# Side-chain swaps in an antibody Fv against a DUF2442 protein

Target, a DUF2442 domain-containing protein from Pseudomonadota: MVAVKVLEGYRLWVRFDDGVEGEVDMGQLVHSPAAGVFAALVDQDIFAKAYVEHGAVTWPGELDLAPDAMHDEIKQNGIWVLR

Starting antibody Fv: VH: QVQLQQSGSEMARPGASVKLPCKASGDDFTLTFIHWVKQRHGHGPEWIGNIYPKNGLINYAEKFKNKVTLTVDRSSRTVYMHLSRLTSEDSAVYYCTRAELFRPMDYWGQGTSLTVSS VL: DILMTQTPLSLPVSLGDQASISCRSSQNLQKYFGGSHHEWYLQRPGQSPKLLIYKVSKRASGVPDRFSGSGSGTDFTLKISRVEAEDLGIYYCFQRYFSPFTFGGGTKLEIK

Structure prediction before any mutation:
């Protein structure tokens, strides 16, 4: 993964080094009763701090998303919807 | 140095309510969850829930939703756990713990021993 | 809820032994993550739990390098290369992945 951009509505745009790109939609996950460690991302000040570290979307505090799962979902569907 | 101060012992009668304080010192509440953990004598710990004082986000384990209410007084840097309708099953040590955002529970209070008896 | 199953329940050792403790979760802890939010805690007699390992394998501040964590998916292991007296107590694994967060049932490390 080479780029991430924060979009409105708890979404991200991402691009991988092989040219695969698309969106990650976290809106359902962060509002879920089972959100777990992701629950704090409902705070948009925190969500907006997403960046790329070691090829993964990462937030300060060592929270990250699985880059291989993201790549596969985006390649197949253009979007990864987290629930 | 972060410290979480809890009362040492609390006593209550069945049917009463109690309010357990957890006072934070040495940090600024920024990007911090306060978690609560119950441990009955001779048992393993159970996660009760947490509160994010910055915006008041609260999460409860379903088991505790009708027993526990978490509140925060930001001016005193104190989180309170309110336990209602006490029974002997509520007799336990209650820990508060602190976690920076997304990080583990790395600072623990000493625990409050709650005894519920007639 | 995610069930965390530890084995063994009791682990008698001599000082200087290697010890190994297993933890199995009822669900995969890596569905959305680049790594698992899986942790290990030690509770010594009369004390609060203390964080040892987080994100499967990272040692918390002040934790000696004789402690190591490993695993992925549903299976996680804590190893102690040379048990010292201060290591005795009850070890709990913990998942901080989905709410409610859950502890394992514990493994008591004790002298033979």
């Amino acid at each position: 993964m080479v780029a991430v951009k924060v979009l409105e509505g708890y979404r991200l745009w991402v691009r991988f080094d092989d040219g695969v790109e698309g969106e990650v939609d976290m809106g359902q996950l962060v509002h879920s009763p089972a959100a777990g460690v992701f629950a704090a991302l409902v705070d948009q000040d925190i969500f907006a701090k997403a960046y790329v570290e070691h090829g993964a979307v990462t937030w300060p505090g060592e929270l990250d998303l699985a880059p291989d799962a993201m790549h596969d979902e985006i390649k197949q569907n253009g979007i990864w919807v987290l629930r | 140095q972060v410290q979480l101060q809890q009362s040492g012992s609390e006593m209550a009668r069945p049917g009463a309510s109690v309010k357990l304080p957890c006072k934070a010192s040495g940090d600024d509440f920024t990007l911090t969850f306060i978690h609560w953990v119950k441990q009955r004598h001779g048992h393993g710990p159970e996660w009760i829930g947490n509160i994010y004082p910055k915006n008041g986000l609260i999460n409860y384990a379903e088991k505790f939703k009708n027993k526990v209410t978490l509140t925060v007084d930001r001016s005193s840097r104190t989180v309170y756990m309110h336990l209602s309708r006490l029974t002997s099953e509520d007799s336990a040590v209650y820990y508060c713990t602190r976690a920076e955002l997304f990080r583990p529970m790395d600072y623990w209070g000493q625990g409050t021993s709650l005894t519920v008896s007639s | 809820d995610i069930l965390m199953t530890q084995t063994p329940l009791s682990l008698p050792v001599s000082l200087g032994d290697q010890a190994s403790i297993s933890c199995r979760s009822s669900q995969n802890l890596q569905k959305y993550f680049g790594g698992s939010h899986h942790e290990w805690y030690l509770q010594r007699p009369g004390q609060s739990p203390k964080l040892l390992i987080y994100k499967v394998s990272k040692r918390a501040s002040g934790v000696p390098d004789r402690f190591s964590g490993s695993g992925s998916g549903t299976d996680f292991t804590l190893k102690i290369s040379r048990v010292e007296a201060e290591d005795l107590g009850i070890y709990y694994c913990f998942q901080r992945y989905f709410s409610p967060f859950t502890f394992g049932g514990g493994t008591k490390l004790e002298i033979k």

The site on the target combined a largely nonpolar loop and helix (A34 to L41), the nearby D43, D45 and I46, and a stretch from G61 to A66 in which acidic E62 and D64 flanked L63. L29, F38, W80 and L82 formed a hydrophobic patch.

Binder residues are marked HC (heavy chain) or LC (light chain) and numbered sequentially along each chain; unmarked residues belong to the target. All structures were modelled, and every binding outcome was predicted from them, not measured. Each step was compared with the baseline, the best design up to that point.

## 1. HC L31P, HC N59H and LC G34N

Following HC L31P, HC N59H and LC G34N, predicted binding was essentially unaltered. In CDR-L1, LC G34 had hydrogen-bonded to D64 through its backbone, and the asparagine both bonded to D64 and lay against it. HC P31 in CDR-H1 lost a faint contact with I46, while HC H59 in CDR-H2 only grazed P33 and A39. None of the swaps was kept.

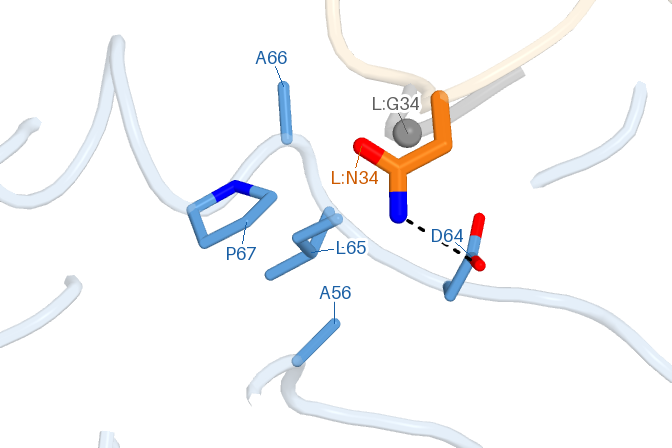
LC G34N beside D64, L65 and A66, with the old side chain gray, the new one orange and target residues blue. Only one of the repeated predictions is pictured each time, with dashes for its possible hydrogen bonds; only those that persist from model to model count as bonds in the text.

## 2. HC P53L, LC F33S and LC G35K

Here is what HC P53L, LC F33S and LC G35K did to this binder: they raised its predicted affinity. The ring of LC F33 in CDR-L1 had rested on V37, F38 and L63, whereas the small, polar serine hydrogen-bonded to the D64 backbone. LC K35 merely brushed D64, and HC 53 in CDR-H2 had no lasting contact before or after. The serine was a plausible cause, though this step could not isolate it. All three swaps entered the baseline.

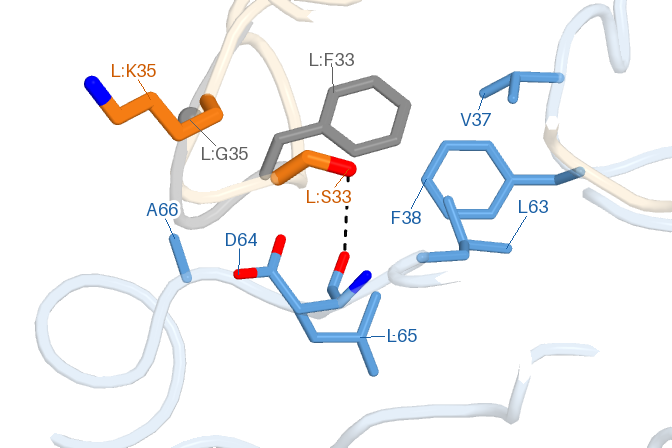
LC F33S and LC G35K near V37, F38, L63 and D64.

## 3. HC L31P

The binder was altered by HC L31P alone, and its predicted grip stayed much as it was. Proline again gave up the leucine's glancing contact with I46, which suggested that this contact contributed little. The leucine was retained.

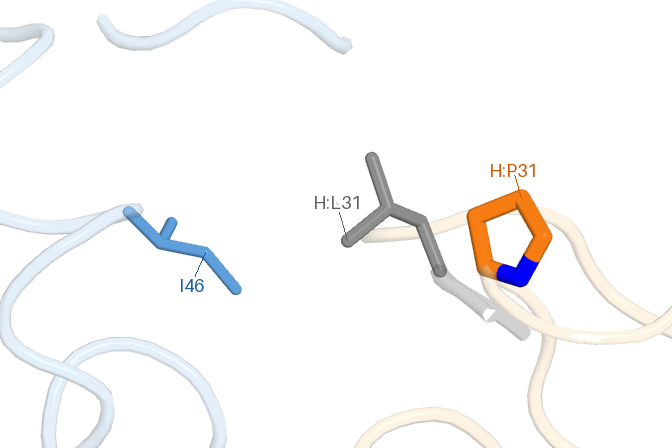
HC L31P beside I46.

## 4. LC G34N

Following LC G34N alone, computed binding was about the same. Asparagine preserved the backbone hydrogen bond to D64 and leaned on A66, while LC S33 gained a hydrogen bond and LC K35 a salt bridge to D64. Such polar contacts may only repay the cost of displacing water. The swap was dropped.

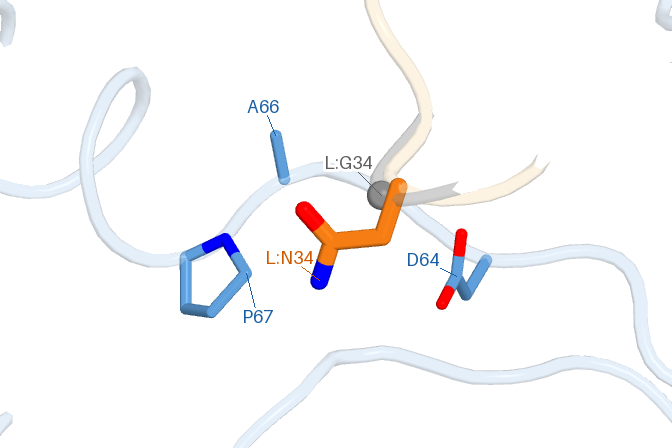
LC G34N with D64, A66 and P67.

## 5. LC Y32K and LC Y97W

Together, LC Y32K and LC Y97W lowered predicted affinity. LC Y32 in CDR-L1 had lain against L29, F38, W80 and L82. Lysine kept the hydrogen bonds to the A66 and R83 backbones, but lost W80 and brought a charge to a hydrophobic patch. In CDR-L3, LC W97 reproduced the tyrosine's contacts with V37 and F38. Lysine therefore seemed the likelier cause, although the swaps were not tested separately. Both were discarded.

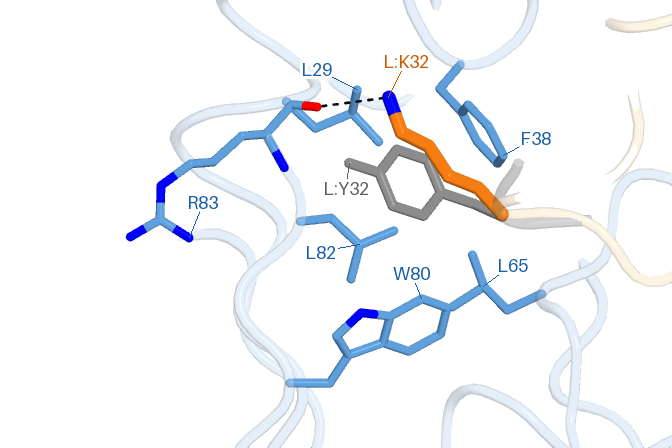
LC Y32K among L29, F38, W80 and L82.

## 6. HC F102L

The binder was altered by HC F102L, and its modelled grip was thereby loosened. This CDR-H3 phenylalanine had spanned a pocket lined by A40, L41, I46, G61 and L63. Leucine no longer reached L41 or I46, and the salt bridges from HC R103 and LC K55 to E62 also disappeared. Hydrophobic character apparently could not replace the ring's reach, and phenylalanine stayed.

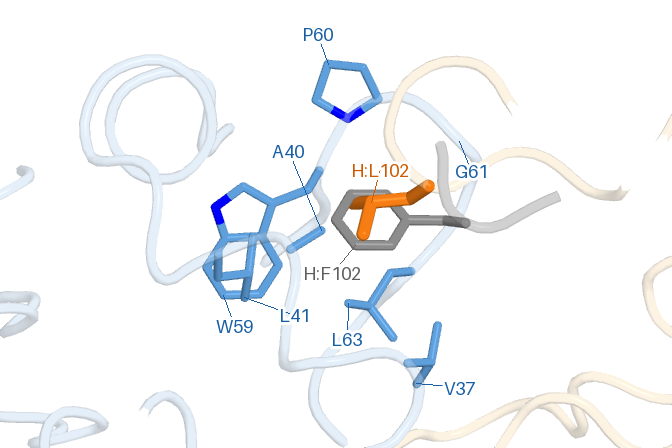
HC F102L with A40, L41, G61 and L63.

## 7. LC Y97E

Following LC Y97E, predicted binding was enhanced. The tyrosine had pressed against V37 and F38 and shared a backbone hydrogen bond with V37, whereas glutamate only skimmed A35 to F38. Elsewhere, HC R103 settled against G61 and LC Y54 bonded to E62, but other contacts were lost, including the LC K55 salt bridge. The contacts did not clearly explain the gain. LC E97 joined the baseline.

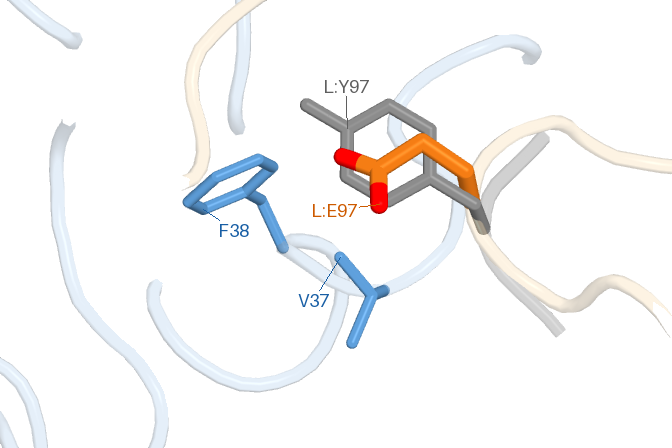
LC Y97E beside V37 and F38.

## 8. HC F102D

Here is what HC F102D did: it lowered computed affinity. Aspartate touched V37 and L63 but gave up A40, L41, I46 and G61. A short, charged side chain probably left the nonpolar pocket underfilled while paying to shed its water. The baseline kept its phenylalanine.

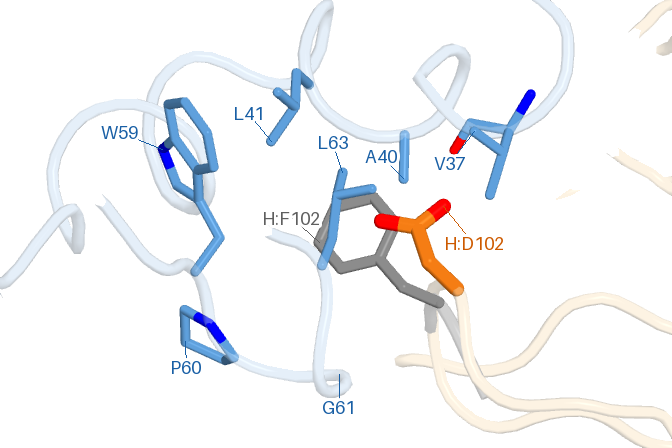
HC F102D with V37, A40, L41 and L63.

## 9. LC E97S and LC F98T

The binder was altered by LC E97S and LC F98T, which left its predicted grip roughly as it was. Old and new residues alike made only light contact with the target loop around G36. These CDR-L3 positions seemed to tolerate small polar residues, hinting that the gain in step 7 had not required a negative charge. Neither swap was carried forward.

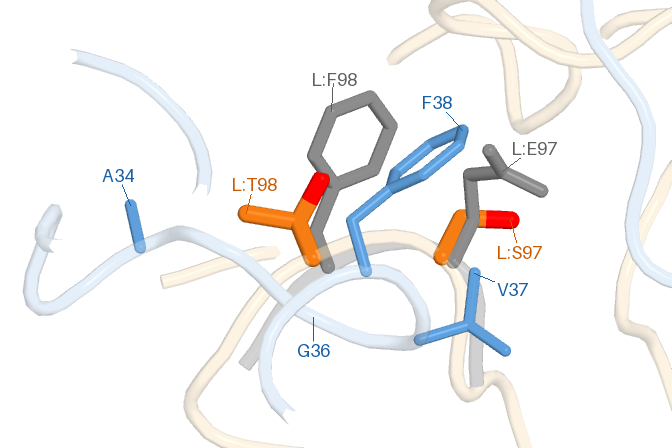
LC E97S and LC F98T near A34, G36, V37 and F38.

## 10. LC Y32F

Following LC Y32F, modelled binding was practically unaltered. Removing the hydroxyl cost the hydrogen bond to the R83 backbone, but the ring still met L29, F38, W80 and L82, and the backbone bond to A66 survived. Read alongside step 5, this suggested that the ring mattered more than its hydroxyl. Tyrosine remained in the baseline.

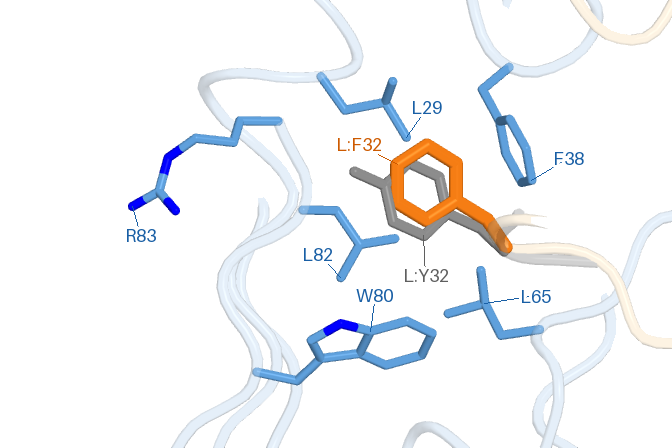
LC Y32F among L29, F38, W80, L82 and R83.

## 11. LC S33F

The reversion LC S33F lowered predicted affinity sharply. Serine had by now been sitting loosely beside V37, F38 and L63 to A66. Phenylalanine recovered its contacts with V37, F38 and L63, but the hydrogen bonds from the LC G34 backbone to D64 and from LC Y54 to E62 were lost. In this baseline, the ring's bulk may have kept the loop from seating well. Serine was retained, and the result supported a role for it in step 2.

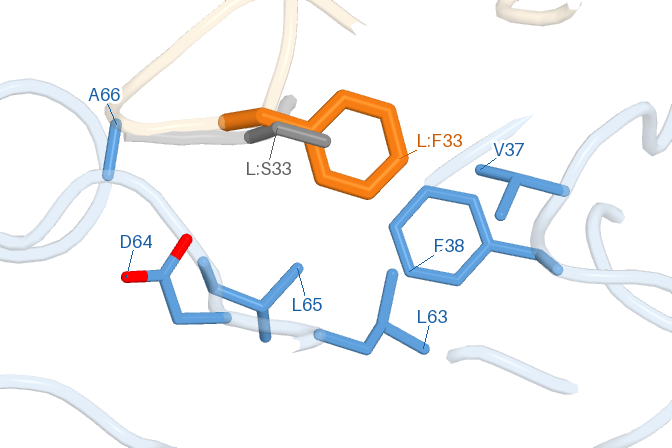
LC S33F near V37, F38, L63 and D64.

## 12. LC R96S

The binder was altered by LC R96S, and its expected grip was kept about as it was. The CDR-L3 arginine had only brushed G36 and V37. Serine formed a backbone hydrogen bond with V37, and LC S99 formed another with A34. Losing the contacts of HC R103 with G61 and LC Y54 with E62 may have offset these gains. Arginine stayed.

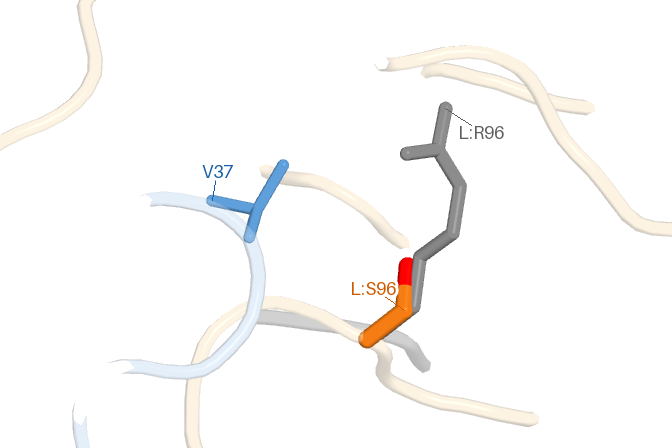
LC R96S beside V37.

## 13. HC Y52F and HC A99S

Following HC Y52F and HC A99S, predicted binding was enhanced. HC Y52 in CDR-H2 had lightly touched A40, D43 and I46, whereas phenylalanine nestled against A40 and I46, perhaps because a ring without a hydroxyl better suited those nonpolar side chains. HC F102 also regained V37. HC 99 in CDR-H3 made no stable target contact in either form, though an indirect effect could not be excluded. Both swaps entered the baseline.

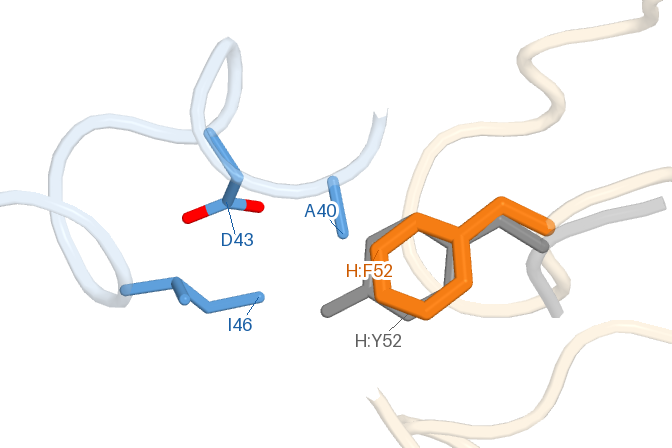
HC Y52F with A40, D43 and I46.

## 14. HC F102V

Here is what HC F102V did to the binder: it greatly lowered predicted affinity. Valine held on to G61 and L63 but lost V37, A40, L41 and I46, and HC F52 and HC L57 lost their contacts with A40 and A39, respectively. Like leucine and aspartate, it appeared too small to span the pocket. The swap was rejected.

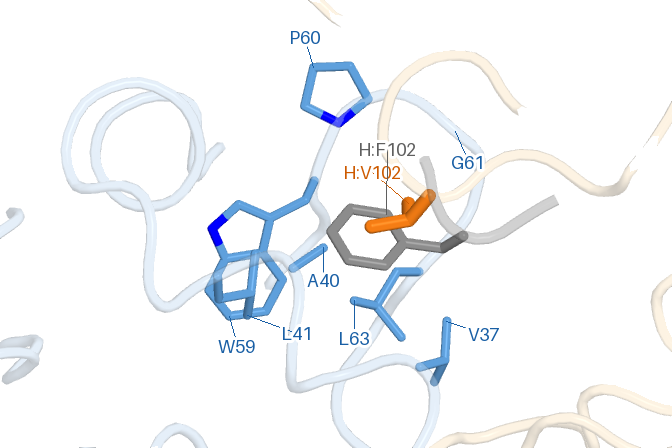
HC F102V with V37, A40, L41, G61 and L63.

## 15. LC V56A

The binder was altered by LC V56A, and its predicted grip was thereby tightened. Neither residue at this CDR-L2 position made lasting contact with the target, so the effect was presumably indirect. Backbone-to-backbone hydrogen bonds appeared between LC G34 and D64, LC E97 and V37, and LC S99 and A34, while HC L101 withdrew from I46 and G61 and LC Y54 lost its bond to E62. The smaller side chain may have let neighbouring loops settle differently. The swap was kept.

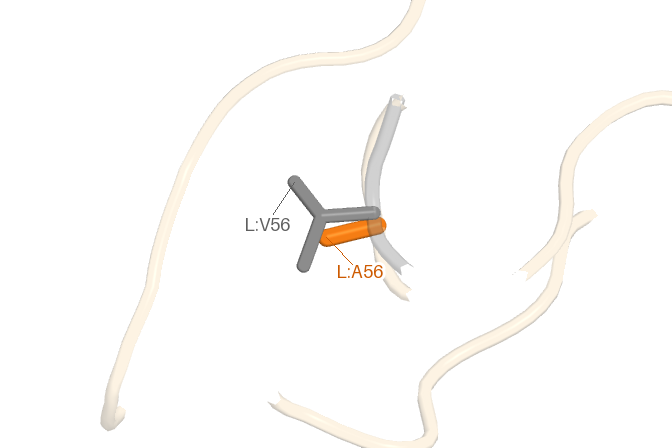
LC V56A, with no target residue close enough to be drawn.

## What the target wanted from a binder

The best design came from step 15 and was predicted to bind far better than the start, with a confidently modelled interface. It carried HC Y52F, HC P53L, HC A99S, LC F33S, LC G35K, LC V56A and LC Y97E.

Final design: VH: QVQLQQSGSEMARPGASVKLPCKASGDDFTLTFIHWVKQRHGHGPEWIGNIFLKNGLINYAEKFKNKVTLTVDRSSRTVYMHLSRLTSEDSAVYYCTRSELFRPMDYWGQGTSLTVSS VL: DILMTQTPLSLPVSLGDQASISCRSSQNLQKYSGKSHHEWYLQRPGQSPKLLIYKASKRASGVPDRFSGSGSGTDFTLKISRVEAEDLGIYYCFQREFSPFTFGGGTKLEIK

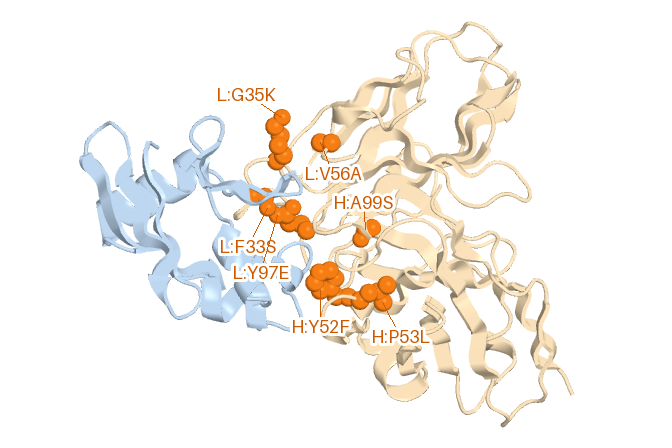
The final complex, with the target pale blue, the binder pale orange and side chains that differ from the start as orange spheres.

The predictions favored aromatic anchors: phenylalanine at HC 102, reaching from L41 and I46 to L63, and tyrosine or phenylalanine at LC 32, against L29, F38, W80 and L82. Phenylalanine at HC 52 also appeared suitable, though it was never tested alone. Around these rings, HC K54 paired with D43 and D45, HC R103 and LC K58 paired with E62, and light-chain backbones hydrogen-bonded to A34, V37, D64 and A66.

The predictions also favored less bulk at several light-chain positions: serine at LC 33, alanine at LC 56, and glutamate, or probably serine, at LC 97. They argued against a smaller or charged residue at HC 102, phenylalanine at LC 33 and, less certainly, lysine at LC 32.